Substitutions in an antibody Fv against a DUF732 domain-containing protein

The target is a DUF732 domain-containing protein from Xylanimonas cellulosilytica.

Target sequence: MAVAAVLVLLTACSDDHAEFIERARASLDEGGNQNVSSMSDDDLADIGTAICLIATTEDPGLFQEAVDRAAIYHEQIGSQDDWDRLLVIAHETLCPEADPG

Starting Fv, numbered sequentially along each chain: VH: EVKLEESGGGLVQPGGSLKLSCAASGFTSVIYLESWVRQTPDKRLELVAATFWNTWRTYYPDSVKGRFTISRDRAKNTLYLQMSSLKSEDTAMYYCTRIDHKYGQRADYWGQGTLVTVSA VL: DIVMTQSQKFMSTSVGDRVTVTCKASQNIDSYLAWYQQKPGQSPKGLIYSASNRLSGVPDRFIGSGSGTDFTLTISNVQSGDLAEYFCQQMYSPLSTFGAGTKLELK

Predicted complex (target, then binder):
């Protein structure tokens, strides 16, 4: 409980990572990703936060940090199709305002 | 071999329109920034449009906002710049650029450029 | 708007020299600065990213340094192929901006 609350307070842009994490794992598994079982919940939360910051932030420093964070995971998630699906999942679960349509 | 190749430049009258294309080939990265950068006759470089990888966000300086539109055709691996209401100040060599992001590595790519001349 | 200032438009040098090109940002950009080289008739070519990291294939005589607002590109043991124009670019914002360039010429 206290550790989970601290993790939430340390993320820059997140309402509820639990749904993102669940759907991201399912999507990566369905896509055949060989690395998803070795990725922690913190790794996936980091990805979701980074995607949403890239899409929504007006702070240039935070934008660049988010790009750098996403790039950490390029080795574990090297498929464009996987990233496309993660973008949709992050938009639906974490940052619906990123797509005005 | 990775390659960016611009096309669509030419001579156009003020108030006219032009669409530039940038064909990308050989790229395997999935986290990248694409942009259009122009070099005016005085050699100054100016970013005129940027879009980040799979985001819907696009960026324009005030000098071209409302007149230029960046877009991408994922199926053709082609980046576009739609230019309208062209002015003599828009005369420049237009470059397509791409920055790939991987852990611990960054690669920077520029095409050969395509010349746009706006002249009465 | 982040303004990038390269105060020297021209710098004269000789082969074998050491030269330092400066770039100043109008606000803190942390280390999000890139350096480019452009030879006549060619597209710009990336040299340095994140203030000090050389891109692949860039000789180690090109040394970038700085953070915050003050940045330098130092070229040691200048070679004839280094006689070019050098631009800085802030990458702090996706709407990035360039310095006006510094042309390195043979003395």
């Amino acid at each position: 409980m206290a550790v989970a609350a601290v993790l939430v307070l340390l993320t820059a842009c997140s309402d509820d990572h639990a749904e993102f994490i669940e759907r991201a794992r399912a999507s990566l598994d369905e896509g055949g990703n060989q690395n998803v079982s070795s990725m922690s919940d913190d790794d996936l939360a980091d990805i979701g936060t980074a995607i949403c910051l890239i899409a929504t932030t007006e702070d240039p420093g935070l934008f660049q940090e988010a790009v750098d964070r996403a790039a950490i995971y390029h080795e574990q998630i090297g498929s464009q199709d996987d990233w496309d699906r993660l973008l949709v999942i992050a938009h639906e679960t974490l940052c619906p305002e990123a797509d005005p349509g | 071999e990775v390659k960016l190749e611009e096309s669509g430049g030419g001579l156009v009258q003020p108030g006219g329109s032009l669409k530039l294309s940038c064909a990308a080939s050989g790229f395997t990265s999935v986290i990248y920034l694409e942009s259009w950068v122009r070099q005016t006759p005085d050699k100054r470089l100016e970013l005129v449009a940027a879009t980040f990888w799979n985001t819907w966000r696009t960026y324009y300086p005030d000098s071209v906002k409302g007149r230029f539109t960046i877009s991408r055709d994922r199926a053709k691996n082609t980046l576009y710049l739609q230019m309208s209401s062209l002015k003599s100040e828009d005369t420049a060599m237009y470059y397509c650029t791409r920055i790939d992001h991987k852990y611990g590595q960054r690669a920077d790519y520029w095409g050969q450029g395509t010349l746009v001349t706006v002249s009465a | 708007d982040i303004v990038m200032t390269q105060s020297q438009k021209f710098m004269s040098t000789s082969v074998g020299d050491r030269v330092t090109v400066t770039c100043k940002a109008s606000q803190n950009i942390d280390s999000y600065l890139a350096w480019y080289q452009q030879k006549p008739g060619q597209s710009p070519k990336g040299l340095i990213y994140s203030a000090s990291n050389r891109l692949s294939g860039v000789p180690d005589r090109f040394i970038g340094s700085g953070s915050g607002t003050d940045f330098t590109l130092t070229i040691s043991n200048v070679q004839s192929g280094d006689l070019a124009e050098y631009f800085c670019q802030q990458m702090y914002s996706p709407l990035s901006t360039f310095g006006a360039g510094t042309k390195l010429e043979l003395k």

All structures and binding outcomes here are computed predictions, not measurements.

1. VL Y92→A removes a CDR-L3 ring that rests on target P60. The mutant looks like neither a better nor a worse predicted binder than the starting Fv, which remains the running best. Alanine still reaches target P60, suggesting that this contact does not need a ring.

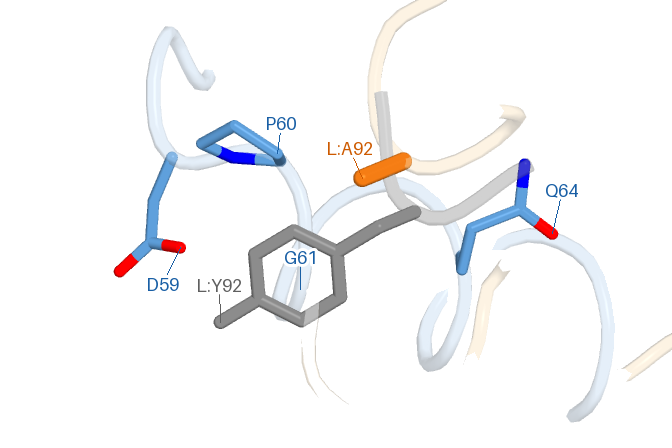
VL Y92→A, with the old side chain in gray, the new one in orange and target D59, P60, G61 and Q64 in blue. Only one of the repeated predictions is pictured each time, with dashes for its possible hydrogen bonds; the text counts only contacts that most of the models share.

2. VH H101→Y replaces a CDR-H3 histidine lying against target V67. The predicted effect on affinity is beneficial, and the mutant becomes the running best. Tyrosine meets the same valine, and its larger ring probably covers that nonpolar side chain better.

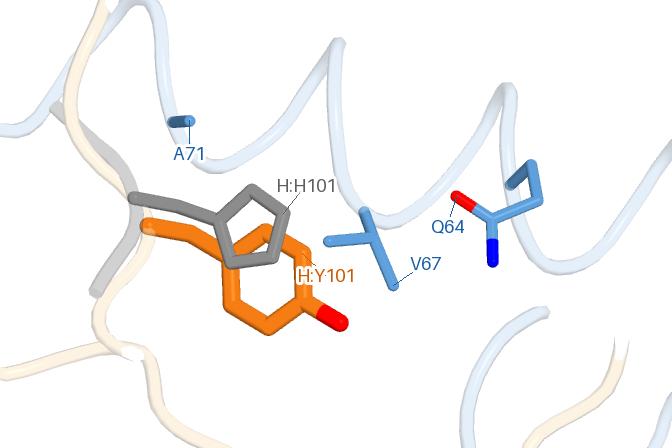
VH H101→Y beside target Q64, V67 and A71.

3. VH Y103→P replaces a CDR-H3 ring that contacts target I72. Computed binding stays level, and the running best is unchanged. Proline sits on target A71 instead, while VH V30 gains contact with target G78 and loses its backbone hydrogen bond to target H74. These changes may offset one another.

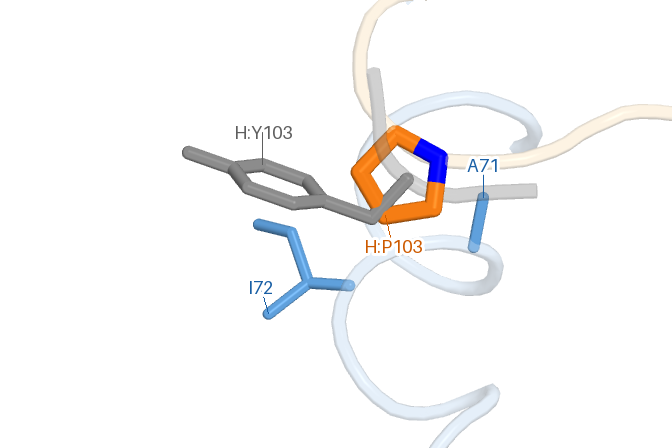
VH Y103→P beside target A71 and I72.

4. VH S29→D + VH W56→F + VH Y101→M + VL Y92→R alters four loops. The serine grazes target H74 and Q80, the tryptophan covers target A55, L87 and P100, and the tyrosines meet target V67 and P60, respectively. After these substitutions, predicted affinity is lower, and none is kept. The Fv docks differently: VH D29 brushes target P100 and G101, VH F56 has no stable partner, VH M101 meets target I54, and VL R92 only skims target P60. Lost aromatic packing may contribute, but no single substitution can be blamed.

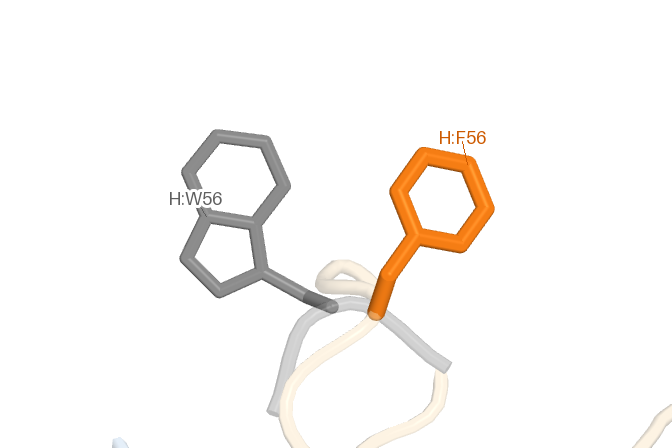
VH W56→F, with the old binder overlaid on the new pose and no target residue near enough to draw.

5. VH Y32→S + VH W56→F shrinks a CDR-H1 residue that grazes target Q80 and the CDR-H2 tryptophan on target A55, L87 and P100. This mutant is predicted to bind more loosely and is set aside. VH S32 makes no lasting contact, and VH F56 trades target P100 for I51. VH R74 gains a salt bridge to target D81, but the bonds from VH V30 to target H74 and VH R106 to target D68 disappear. Either substitution could be responsible.

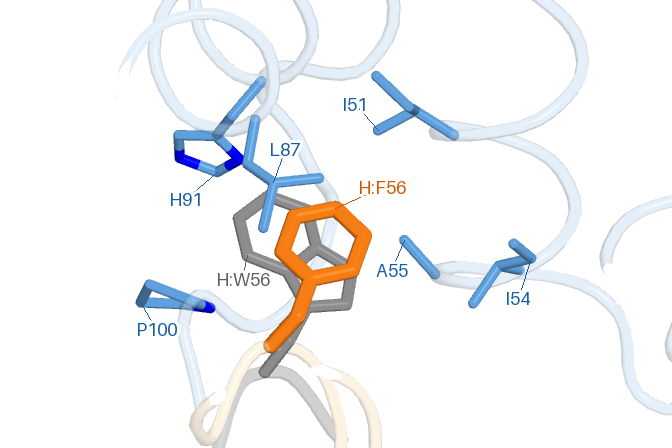
VH W56→F among target I51, I54, A55, L87, H91 and P100.

6. VH Y32→I changes only the tyrosine that grazes target Q80. The mutant looks like a far worse predicted binder than the running best, so tyrosine stays. Isoleucine has no stable target contact, VH V30 loses its hydrogen bond to target H74, and VH R106 loses its bonds to target Q64 and D68. Serine here accompanies similar losses, so the tyrosine may brace the neighboring loops.

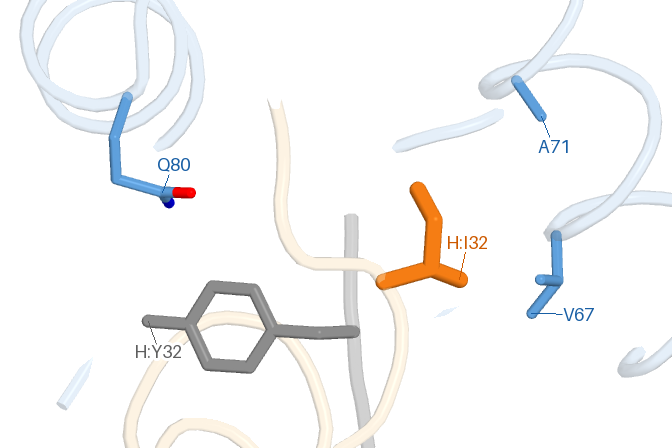
VH Y32→I with target V67, A71 and Q80.

7. VH T28→I + VH R57→K + VH Y103→K + VL Y32→H spans both chains. The threonine skims target H74 and G78, while the arginine lies on target A55 and hydrogen-bonds to the backbone of target I54 and T57. The tyrosines contact target I72 and Q64, respectively. The expected effect on affinity is detrimental, and the set is dropped. VH K57 forms a salt bridge with target E58 but keeps only the backbone bond to target T57. The other three retain their partners, and VH K103 adds a backbone bond to target A71. Lost hydrogen bonds, including VH V30 to target H74 and VH R106 to target Q64, may outweigh the gains.

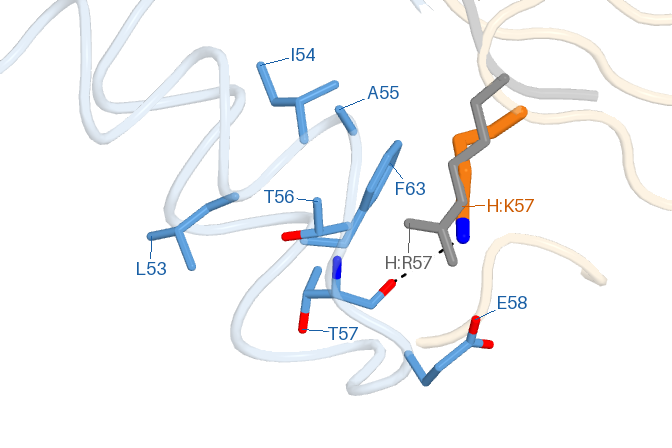
VH R57→K near target I54, A55, T56, T57 and E58.

8. VH Y103→F removes the hydroxyl from the ring on target I72. Modelled binding drops sharply, and the running best stands. Phenylalanine keeps that contact, but hydrogen bonds from VH R57 to target I54 and VH R106 to target Q64 vanish. Proline also lacks the hydroxyl and is tolerated, so the local contacts do not explain the drop.

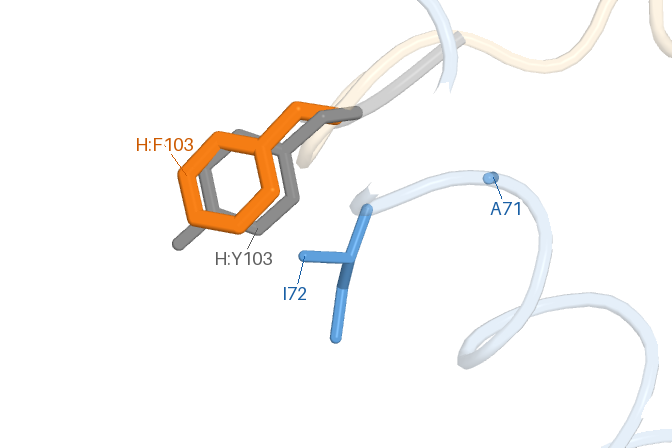
VH Y103→F beside target A71 and I72.

9. VL P94→M replaces a CDR-L3 proline that has no consistent target contact at this stage. After the substitution, predicted affinity is lower, so proline stays. Methionine reaches target F63, and VH N54 and W56 gain target L87 and C95, respectively. However, VH R106 loses its bonds to target Q64 and D68. The rigid proline may help keep the adjacent CDR-H3 in place.

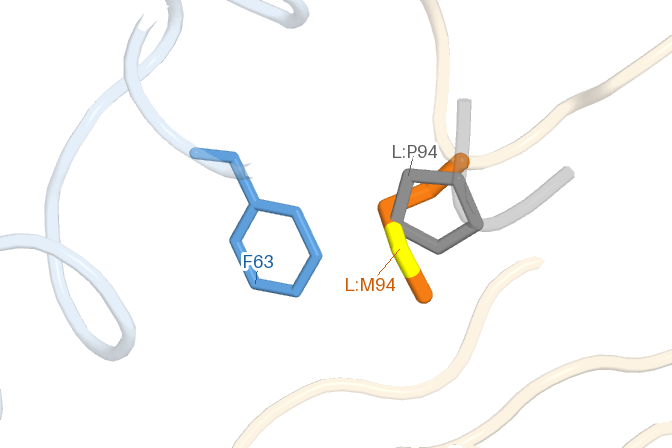
VL P94→M beside target F63.

10. VH Y101→L + VL Y92→H replaces the tyrosines on target V67 and P60. The mutant is predicted to bind much more loosely and is discarded. Both contacts persist, VH V30 gains target G78, and VH R74 pairs with target D81, so the contacts offer no clear cause. The tolerance of alanine at VL 92 points tentatively to VH 101.

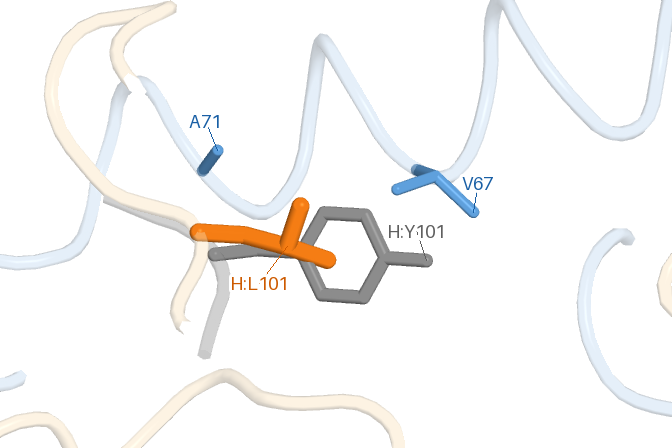
VH Y101→L beside target V67 and A71.

11. VH N54→G + VH Y101→F + VL Y32→F + VL Y92→R replaces an asparagine with no stable partner in the running best and tyrosines on target V67, Q64 and P60, respectively. This looks like a far worse predicted binder and is not kept. VH G54 stays unengaged, VH F101 and VL R92 retain their partners, and VL F32 shifts to target P60 and G61. VH W53 and R57 lose contacts with target I54, and VH R106 its salt bridge to target D68, suggesting a widespread loosening.

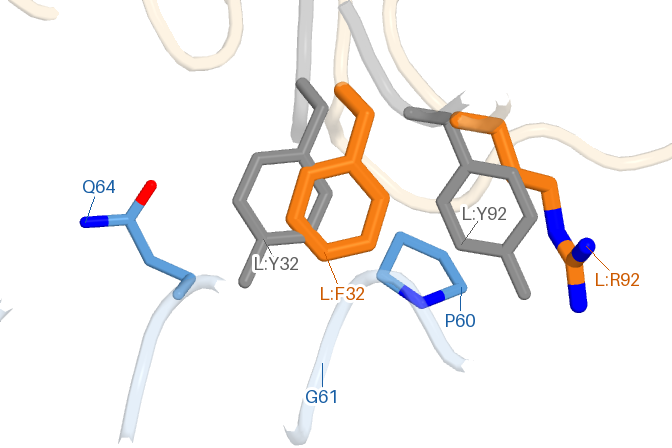
VL Y32→F + VL Y92→R near target P60, G61 and Q64, with the old binder overlaid on the new pose.

12. VH S29→Q + VH I31→Y + VH Y101→F + VL Y92→N changes the serine near target H74 and Q80, an isoleucine against target A70, A71 and W83, and the tyrosines on target V67 and P60. The predicted effect on affinity is strongly detrimental, and nothing carries forward. In a changed pose, VH Y31 lies on target I54, A55 and L87, and VH F101 on target I54, V67, A70, W83 and L87. VH Q29 and VL N92 merely brush target Q80 and D59, respectively. Tyrosine may be too bulky for the isoleucine's site, though it is not tested alone.

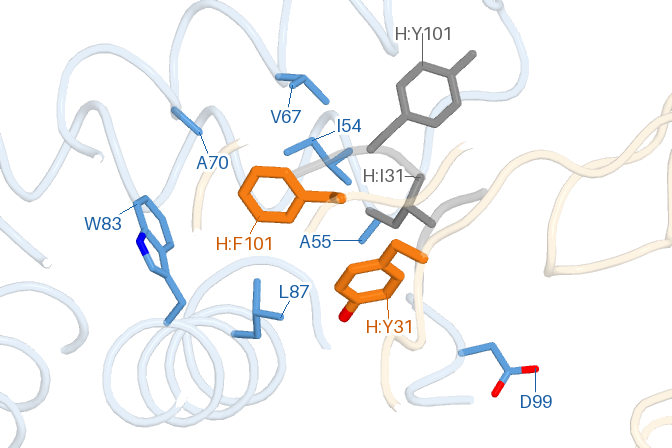
VH I31→Y + VH Y101→F near target I54, V67, A70, W83 and L87, with the old binder overlaid on the new pose.

13. VH T28→L replaces the CDR-H1 threonine that skims target H74 and G78. Computed binding drops, so threonine stays. Leucine finds no steady partner, although VH V30 gains target G78. Isoleucine here is also part of a losing mutant, so this edge position may prefer a small polar residue.

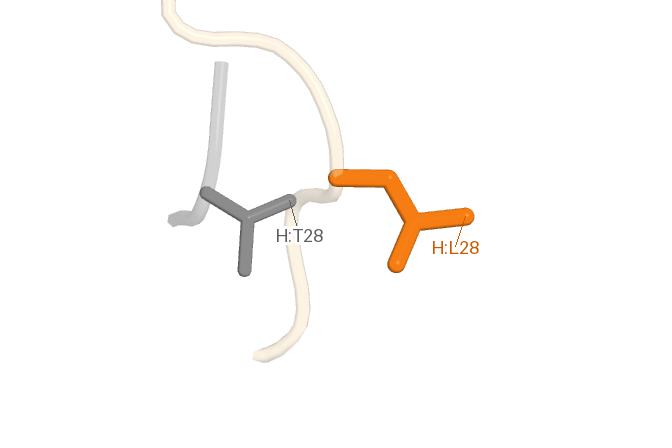
VH T28→L, with no target residue near enough to draw.

14. VH S29→D + VH V30→S + VH I99→Q + VH D108→T alters CDR-H1 and CDR-H3. The serine grazes target H74 and Q80, while the valine contacts target H74, S79, Q80 and W83 and makes a backbone bond to that histidine. Neither CDR-H3 residue steadily touches the target. After these substitutions, predicted affinity is higher, and all four enter the running best. VH D29 and S30 only brush target Q80, VH Q99 and T108 remain unengaged, and VH W53 loses target I54. The contacts do not explain the gain, which might come from loop shape.

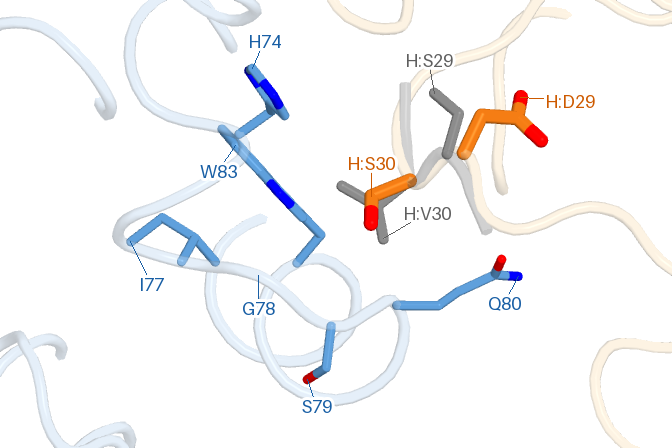
VH S29→D + VH V30→S near target H74, S79, Q80 and W83.

15. VH R98→K + VL Y92→D changes a CDR-H3 arginine with no stable target contact and the tyrosine now lying on target P60 and G61, its backbone bonded to target Q64. The mutant is expected to bind more loosely and is dropped. VH K98 stays unengaged, and VL D92 keeps only the backbone bond. A carboxylate probably suits this nonpolar patch poorly, though an indirect effect of the lysine is possible.

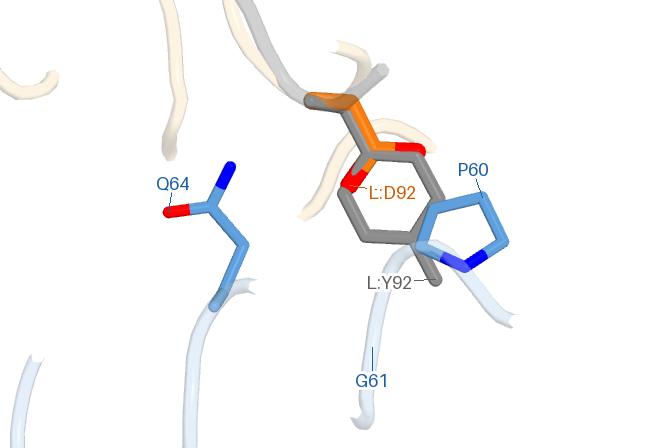
VL Y92→D beside target P60, G61 and Q64.

16. VH W53→F + VH Y103→P replaces a CDR-H2 tryptophan on target Q80, W83, D84 and L87, and a tyrosine now against target H74. The mutant looks like a better predicted binder and becomes the running best. VH F53 settles among target I51, I54 and L87, VH P103 meets target A71, I72 and E75, and VH T55 gains a backbone-to-backbone bond with target G101. The smaller ring plausibly fits the aliphatic patch better. Proline alone is neutral in mutant 3, but may contribute in this new background.

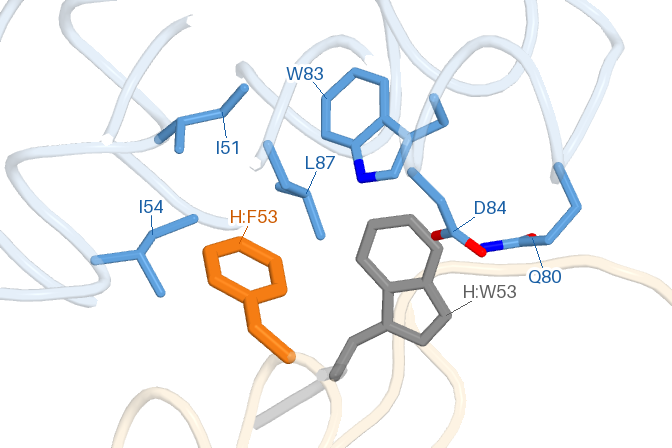
VH W53→F among target I51, I54, Q80, W83, D84 and L87.

17. VH F52→I replaces a CDR-H2 ring touching target I54 and F63. The predicted effect on affinity is beneficial, and isoleucine joins the running best. It retains only the contact with target I54. A compact branched side chain may ease crowding, though the contacts alone do not account for the improvement.

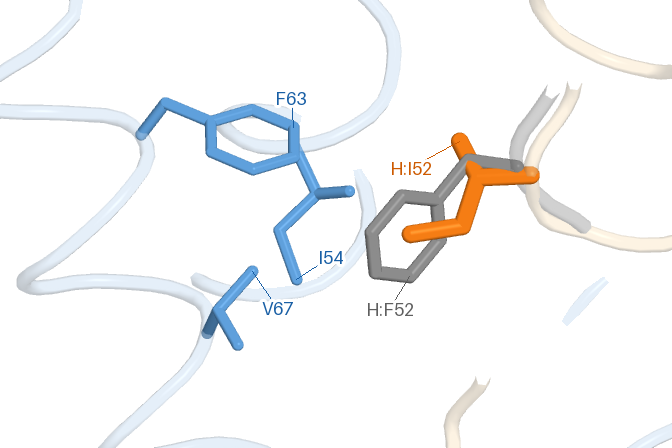
VH F52→I near target I54, F63 and V67.

18. VH F53→G removes the ring lodged among target I51, I54 and L87. Modelled binding drops, and phenylalanine stays. Glycine makes no lasting contact, and VH W56 also loses target I51 and L87. New contacts from VH I52 to target F63 and VH N54 to target D84 apparently cannot compensate for uncovering the hydrophobic patch.

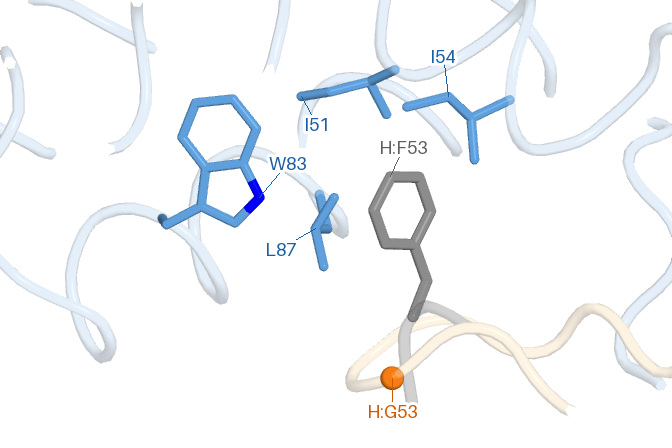
VH F53→G near target I51, I54, W83 and L87.

The best design overall is mutant 17, which is predicted to bind far better than the starting Fv. Its VH carries S29→D + V30→S + F52→I + W53→F + I99→Q + H101→Y + Y103→P + D108→T, and its VL is unchanged.

Final sequence: VH: EVKLEESGGGLVQPGGSLKLSCAASGFTDSIYLESWVRQTPDKRLELVAATIFNTWRTYYPDSVKGRFTISRDRAKNTLYLQMSSLKSEDTAMYYCTRQDYKPGQRATYWGQGTLVTVSA VL: DIVMTQSQKFMSTSVGDRVTVTCKASQNIDSYLAWYQQKPGQSPKGLIYSASNRLSGVPDRFIGSGSGTDFTLTISNVQSGDLAEYFCQQMYSPLSTFGAGTKLELK

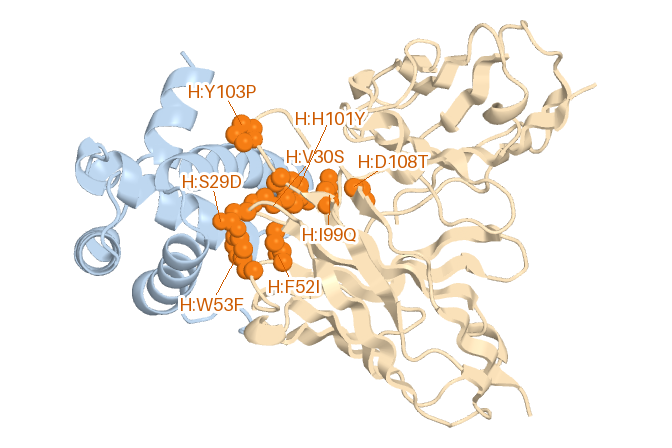
The final complex, with the target in pale blue, the binder in pale orange and side chains that differ from the start as orange spheres.

The predictions favor a hydrophobic CDR-H2 over target I51, I54, A55 and L87. That means isoleucine at VH 52, phenylalanine at VH 53 and tryptophan at VH 56, which extends to target H91, C95, A98 and P100. Alongside these, they favor aliphatic VH I31 against target A70, H74 and W83, and tyrosine at VH 101 on target V67. Proline suits VH 103, and small polar residues suit VH 29 and 30, though these bring gains only in combinations.

Arginines supply much of the surrounding polar binding. VH R57 bonds to the target backbone and target E58, VH R74 pairs with target D81 and D84, and VH R106 holds target Q64 and D68. Every mutant that loses a VH R106 bond is predicted to bind worse. VL Y32, M91, Y92 and P94 cover target P60, G61, F63 and Q64, with alanine tolerated at VL 92 in the starting Fv.

The predictions disfavor glycine at VH 53, phenylalanine at VH 103, leucine at VH 28 and methionine at VL 94. They also argue against replacing VH Y32, which hardly reaches the target but appears to support the loops that do.